User: Which surface of the putative bacterial mRNA interferase YoeB does this antibody Fv cover?
Target: MMIETDKESEEYTFEYTKKYASDIVLHKKSGQKKLLDKIASFLEELSQHPITGTGQVEPLKGYSERNVYSRRIDKKHRLIYEVFEDKKRVALLSAYGHYDE
Starting design: VH: EVQLVESGGVVVQPGGSLRLSCAASGFTFSRYDMSWVRQAPGKGLEWVSLIRRDDGSTYYADSVKGRFTISRDNSKNSLYLQMSSLRAEDTALYYCASARQVPLLPYSYALDVWGKGTTVTVSS VL: DIQMTQSPSSLSASVGDRVTITCQASQVDDSSLNWYQQKPGKAPKLLIYDDWRLHTGVPSRFSGSGSGTDFTFTISSLQPEDIATYYCQQSYNYLLTFGPGTKVDIK

Structure prediction before any mutation:
């Protein structure tokens, strides 16, 4: 995976919550490299097209005034994020668990 | 092909001011966060400052807060460091570097492309 | 600012030896760690980013491991061209901090 590559179409920038950061650390401590790579692929898509792509993108109800979405990491975990189209920004909210478990 | 070229380093007296420049080429400058790093003679690397590409937010090491100002001009593919109230401990080789967010933690950076540096000497 | 340590501060090893450098961050459990090589008179070069990921064009004898506050950088078989000072660098909340460096020589 190269980080020096110039991304011609990248449009959105990120901000994050403490919850998201601690969730990533939990996955790192658990040795979940494959899961981490999947989250990384989602972030690449979010930087270009935050509401389309892989991971069964779904808007979350309970946030009707906010543009909050989920992507499925695996059967236990979801990536939850909020899109601010006017600022071209994505806030990363969490990456551990999901509401039905 | 990808290059960062620093300039503006000179000998300056304590308390003086100096502006460093970094000219970027071979990549789309406006799409990268940018950073300054310094290295005193015979010493290790010390991060100085970072400026974000999106909103221009700036961040500084405690050792330079209030004295240094990072800025950028995307139309000129240039990064700047305005230094004031210079001290002897600011004597160093100053590197310009492109900063990339790491894949999973977008508030964290690696420094990918580096210039050769420009030397600042603060001396009586 | 975050304080970092590296061990050892310097080492000498023979060609073909396994070399291990450790880096410890004082207190940040939601950061990432990067490793750089700096040869005399040259700018630093990124080797490892985000704890264990190998940067493009970097030989596979270089590796990184660890998490949280304790990280390890390994050269599996030291080569003459690996004479350099190696720095770890932590980044958290848009701030960056370098370790003090480890000088690696061939004996």
């Amino acid at each position: 995976m190269m980080i020096e590559t110039d991304k011609e179409s990248e449009e959105y920038t990120f901000e994050y919550t403490k919850k998201y950061a601690s969730d990533i650390v939990l996955h790192k401590k658990s040795g979940q490299k494959k899961l981490l790579d999947k989250i990384a692929s989602f972030l690449e898509e979010l930087s270009q097209h935050p509401i389309t792509g892989t991971g069964q993108v779904e808007p979350l109800k309970g946030y009707s005034e906010r543009n909050v979405y989920s992507r499925r990491i695996d059967k236990k975990h979801r990536l939850i994020y909020e899109v601010f189209e006017d600022k071209k920004r994505v806030a990363l909210l969490s990456a551990y668990g999901h509401y039905d478990e | 092909e990808v290059q960062l070229v620093e300039s503006g380093g000179v000998v300056v007296q304590p308390g003086g001011s100096l502006r460093l420049s970094c000219a970027a080429s071979g990549f789309t400058f406006s799409r990268y966060d940018m950073s300054w790093v310094r290295q005193a003679p015979g010493k290790g690397l010390e991060w100085v400052s970072l400026i974000r590409r999106d909103d221009g937010s700036t961040y500084y090491a405690d050792s330079v807060k209030g004295r240094f100002t990072i800025s950028r001009d995307n139309s000129k593919n240039s990064l700047y460091l305005q230094m004031s109230s210079l001290r002897a401990e600011d004597t160093a080789l100053y590197y310009c570097a492109s900063a990339r967010q790491v894949p999973l933690l977008p508030y964290s950076y690696a420094l990918d492309v580096w210039g050769k540096g420009t030397t600042v000497t603060v001396s009586s | 600012d975050i304080q970092m340590t590296q061990s050892p501060s310097s080492l000498s090893a023979s060609v073909g030896d396994r070399v291990t450098i450790t880096c410890q961050a004082s207190q940040v459990d939601d950061s990432s760690l990067n490793w750089y090589q700096q040869k005399p008179g040259k700018a630093p070069k990124l080797l490892i980013y985000d704890d264990w990921r190998l940067h493009t064009g970097v030989p596979s004898r270089f590796s990184g491991s660890g998490s949280g506050t304790d990280f390890t950088f390994t050269i599996s078989s030291l080569q003459p061209e690996d004479i350099a000072t190696y720095y770890c660098q932590q980044s958290y909340n848009y701030l960056l901090t370098f370790g003090p460096g480890t000088k690696v020589d061939i004996k």

Reply: It covers a helical face and the neighboring N-terminal stretch. Heavy-chain CDR-H3 lies against target Y16, Y20, I24, L36, I39 and A40, while light-chain CDR-L2 forms salt bridges with target K28 and D37. Numbering runs sequentially along each chain. All structures and binding effects here are computed predictions, not measurements.

User: What does heavy-chain L105V do?

Reply: Predicted binding is essentially unchanged. Leucine in this CDR-H3 position rests against target I24, whereas the shorter valine only grazes Y16 and K28 in a shifted pose. The starting design stays.

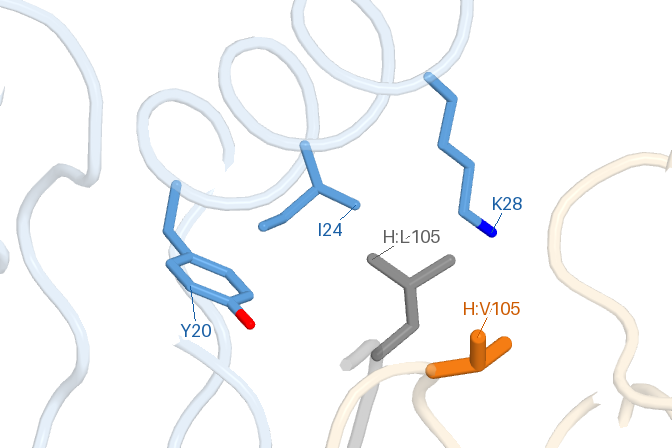
Heavy-chain L105V near target Y20, I24 and K28, with the old side chain gray, the new one orange and target residues blue. Only one of the repeated predictions is pictured each time, with dashes for its possible hydrogen bonds; some don't hold up in repeat predictions, and the text doesn't count them.

User: And heavy-chain R53Y with light-chain S32N?

Reply: This variant ranks about the same and is not kept. Neither arginine nor tyrosine at this CDR-H2 position holds a target contact, and asparagine in CDR-L1 skims target K28 as serine does. The pose moves, adding contacts with target A21 and K28 to no clear benefit.

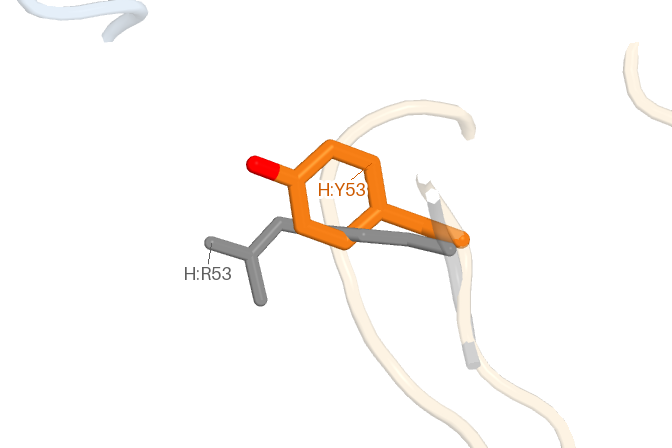
Heavy-chain R53Y, with the old binder laid onto the new pose and no target residue close enough to draw.

User: What about heavy-chain P103A/P106T?

Reply: Predicted binding is weaker, so both prolines stay. Alanine loses proline's faint contact with target A40 and L43, threonine gains a marginal one with Y16, and the pose shifts. Proline restricts the backbone, so replacing both may loosen CDR-H3.

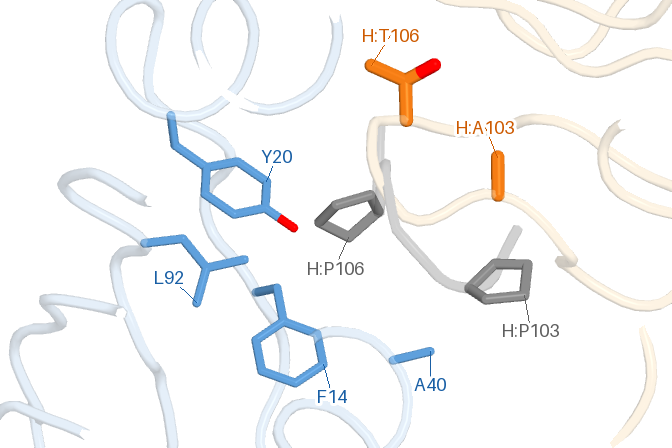
Heavy-chain P103A/P106T beside target F14, Y20, A40 and L92.

User: How does heavy-chain R53W/R100W fare?

Reply: It ranks level with the starting design, which remains the best so far. Heavy-chain W53 just reaches target K7, where arginine has no lasting contact. In CDR-H3, W100 trades arginine's contact with target I3 for E4 as the pose shifts. The aromatic bulk brings no evident gain.

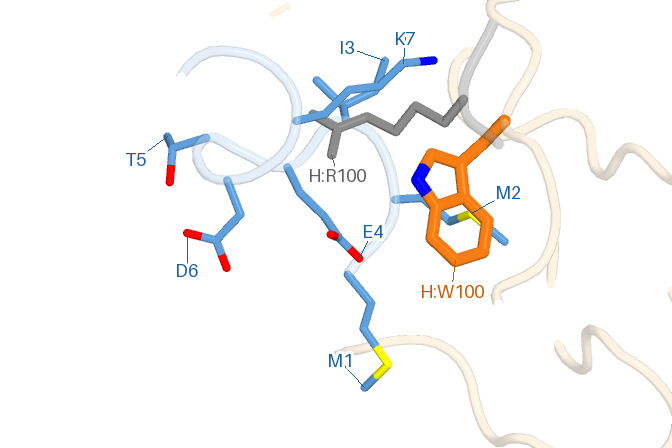
Heavy-chain R100W alongside target residues M1 through K7.

User: What happens with heavy-chain L104T and light-chain H55R?

Reply: Predicted binding is improved, making this the best design so far. Like leucine, heavy-chain T104 makes a backbone hydrogen bond to target Y20 and nestles among I24, L36, I39 and A40. Light-chain R55 in CDR-L2 brushes target M1, where histidine has no stable contact. Compact threonine may fit more comfortably, but these similar contacts do not explain the gain or assign it to either mutation.

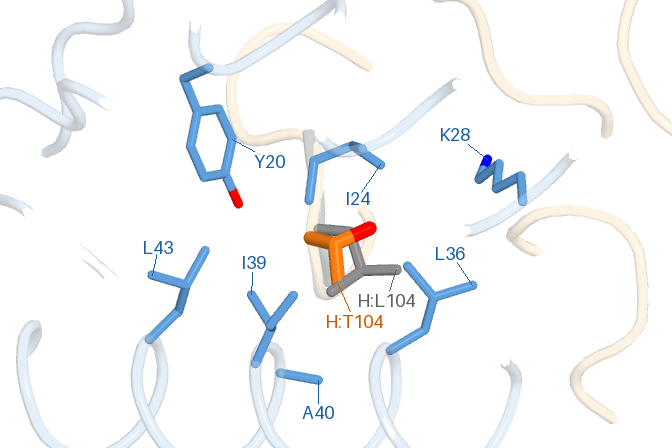
Heavy-chain L104T among target Y20, I24, K28, L36, I39, A40 and L43.

User: From there, what about heavy-chain T104Y with light-chain D50H?

Reply: The variant ranks far worse and is dropped. It has no reliable modeled placement, so its contacts are unknown. Tyrosine may be too large for threonine's niche between the target helices, and histidine gives up the negative charge that pairs light-chain D50 with target K28. Either could be responsible.

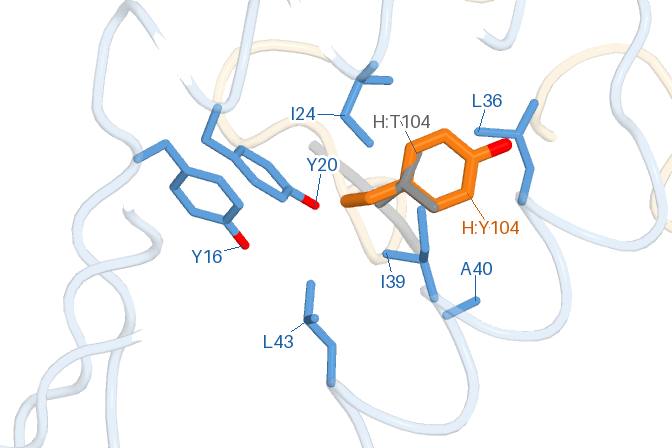
Heavy-chain T104Y with target Y16, Y20, I24, L36, I39, A40 and L43.

User: And heavy-chain R53Y/T104L?

Reply: It is predicted to bind more weakly and is set aside. In the best design so far, heavy-chain R53 forms a salt bridge with target E11; tyrosine loses this and leans on K7. Leucine keeps threonine's contacts, but heavy-chain P106 moves from target F14 and L92 to Y16, and heavy-chain D54 loses its packing against T13. Both the lost charge pair and this rearrangement could matter.

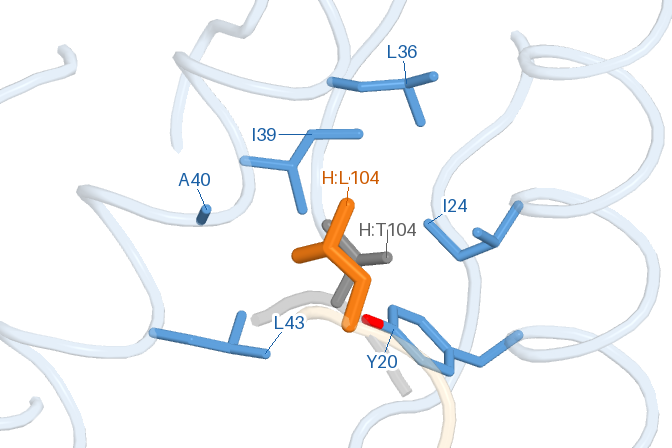
Heavy-chain T104L amid target Y20, I24, L36, I39, A40 and L43.

User: What does heavy-chain D54P/V113I do?

Reply: Predicted binding holds about steady, and neither mutation is adopted. Proline in CDR-H2 still sits against target T13 but loses aspartate's hydrogen bond to it, suggesting that bond is dispensable. Neither valine nor isoleucine at the CDR-H3 position engages the target.

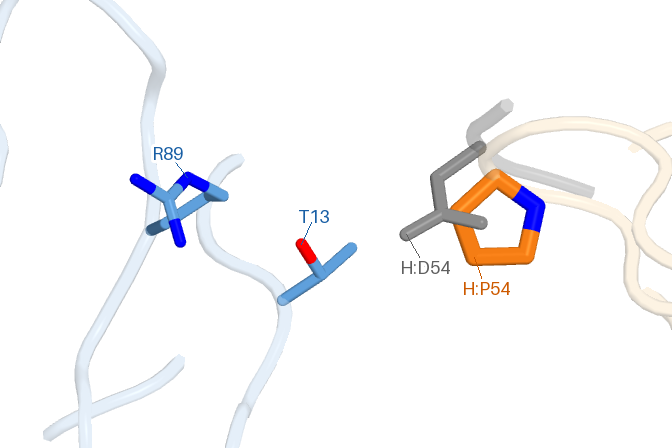
Heavy-chain D54P near target T13 and R89.

User: How about heavy-chain T104L with light-chain D29G?

Reply: Predicted binding is much weaker, so the best design so far stands. Glycine removes the salt bridge from light-chain D29 in CDR-L1 to target K29. Leucine again keeps threonine's contacts, but the pose shifts and heavy-chain contacts with target T13, F14 and L92 are lost. Glycine's flexibility might also unsettle CDR-L1.

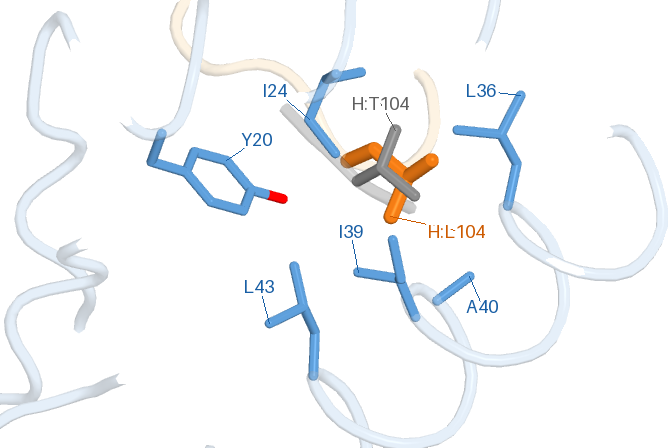
Heavy-chain T104L surrounded by target Y20, I24, L36, I39, A40 and L43.

User: What does heavy-chain L105V do in this background?

Reply: It ranks better and becomes the best design so far. Valine only grazes target I24 and K28, where leucine rests firmly on I24. Heavy-chain Q101 gains a hydrogen bond to target Y16, and P106 moves onto Y16 from F14 and L92, while heavy-chain Y107 loses target A21. The same mutation is neutral in the starting design, so its value seems to depend on context, perhaps on how CDR-H3 settles around T104.

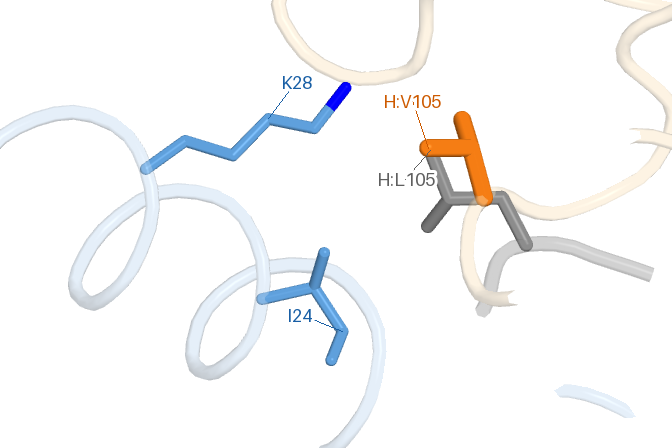
Heavy-chain L105V beside target I24 and K28.

User: What about light-chain R53K?

Reply: Predicted binding is sharply reduced, so arginine stays. Lysine retains the salt bridge with target D37, yet light-chain W52 loses contact with target L36 and heavy-chain T104 with I24. A new hydrogen bond from heavy-chain R31 to target S9 does not compensate. Arginine's broad, flat guanidinium group may support the local geometry in a way that charge alone cannot.

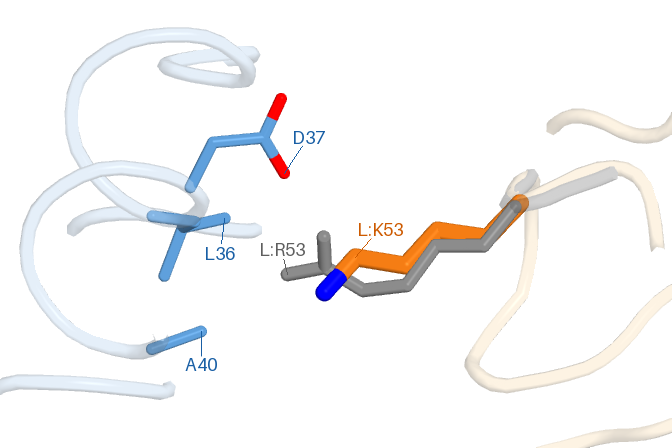
Light-chain R53K near target L36, D37 and A40.

User: And heavy-chain T104L with light-chain D29F?

Reply: This variant ranks far worse and is discarded. Light-chain D29 now lies against target V25, which phenylalanine hardly reaches. Leucine adds target L36 to threonine's contacts, while heavy-chain R100 loses a salt bridge with target E4. Each variant restoring L104 ranks worse, which points toward threonine, although each carries another mutation.

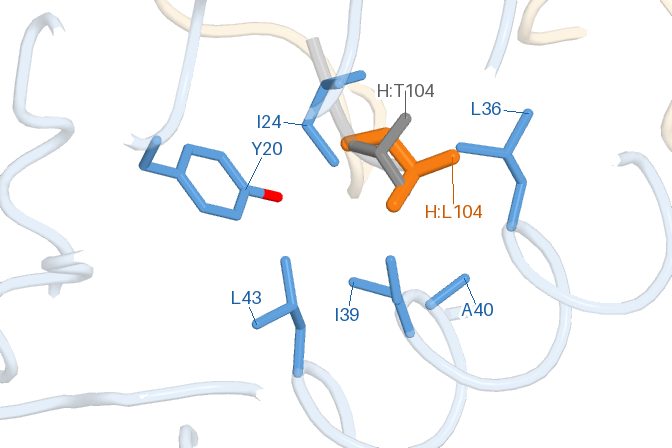
Heavy-chain T104L within reach of target Y20, I24, L36, I39, A40 and L43.

User: How does light-chain D30G/R55N compare?

Reply: Predicted binding is about the same, and the pair is not carried forward. Aspartate in CDR-L1 only skims target A21 and V25, and glycine just V25. Asparagine gives up arginine's contacts with target M1 and M2, and the salt bridge from heavy-chain R100 to target E4 disappears. These N-terminal contacts seem to contribute little.

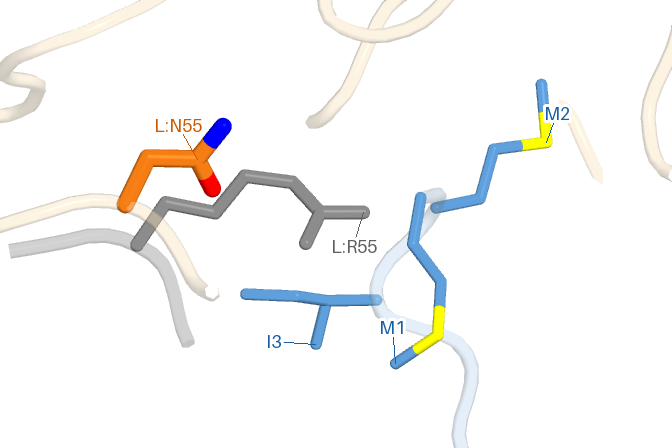
Light-chain R55N near target M1, M2 and I3.

User: What about heavy-chain P103L with light-chain D30L?

Reply: Predicted binding is stronger, and this becomes the best design so far. Where proline contacts target A40, heavy-chain L103 reaches F14, L43 and E44 and makes a backbone hydrogen bond to Y16. Light-chain L30 turns aspartate's glancing contact into packing along target A21, I24, V25 and K28. Both leucines plausibly bury nonpolar surface, outweighing the lost heavy-chain contacts of R100 with target E4, Q101 with Y16 and T104 with I24. Their separate contributions are unknown.

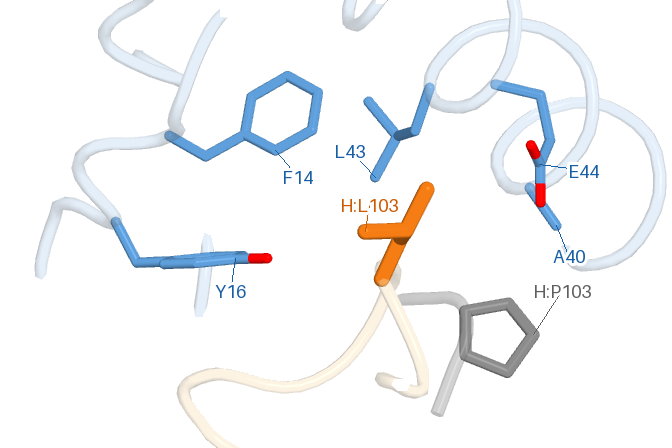
Heavy-chain P103L among target F14, Y16, A40, L43 and E44.

User: And heavy-chain L103M/Y107E?

Reply: It is predicted to bind more weakly, so neither mutation is kept. Methionine preserves leucine's backbone hydrogen bond and its contacts with target L43 and E44, but misses F14. Glutamate loses tyrosine's packing against target Y16. Reduced contact with these aromatic residues is a plausible cause, and the added negative charge may be unwelcome near the target's glutamates.

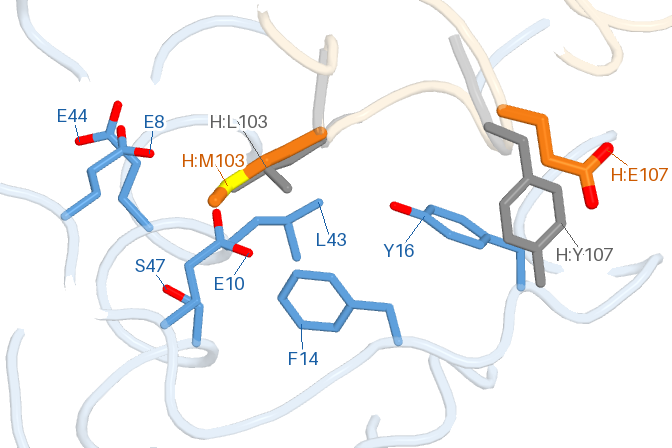
Heavy-chain L103M/Y107E with target E8, E10, F14, Y16, L43, E44 and S47.

User: Which design is best overall?

Reply: The one carrying heavy-chain P103L/L104T/L105V and light-chain D30L/H55R. It ranks far better than the start, with a confidently predicted interface.
Final design: VH: EVQLVESGGVVVQPGGSLRLSCAASGFTFSRYDMSWVRQAPGKGLEWVSLIRRDDGSTYYADSVKGRFTISRDNSKNSLYLQMSSLRAEDTALYYCASARQVLTVPYSYALDVWGKGTTVTVSS VL: DIQMTQSPSSLSASVGDRVTITCQASQVDLSSLNWYQQKPGKAPKLLIYDDWRLRTGVPSRFSGSGSGTDFTFTISSLQPEDIATYYCQQSYNYLLTFGPGTKVDIK

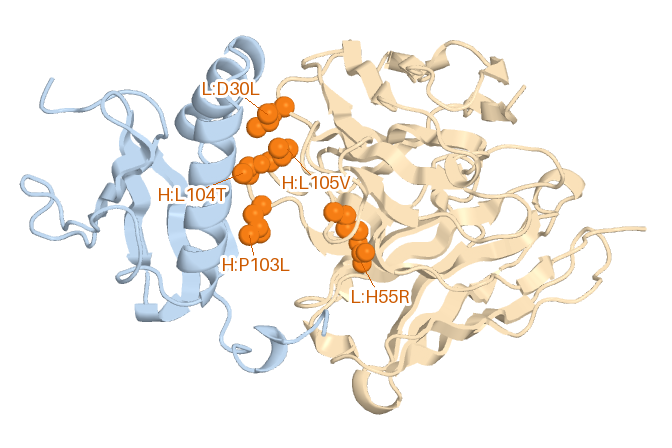
The final complex, with the target pale blue, the binder pale orange and side chains that differ from the start as orange spheres.

User: What does this target want from a binder?

Reply: The predictions favor nonpolar packing bordered by matched charges. In the heavy chain, that means leucine at 103 against target F14 and L43, compact threonine at 104 by Y20, I39 and A40, valine at 105 in this context, and P106 and Y107 against Y16. Heavy-chain R31 and R53 pair with target D6 and E11.

In the light chain, the predictions favor leucine at 30 along the target helix from A21 to K28, acidic D50 and D51 at K28, aromatic W52 against K33 and L36, and arginine at 53 facing D37.

The clearest thing to avoid is lysine at light-chain 53. Larger residues at heavy-chain 104, replacing light-chain D29 or D50, and glutamate at heavy-chain 107 also look unfavorable, though that evidence comes only from paired mutations.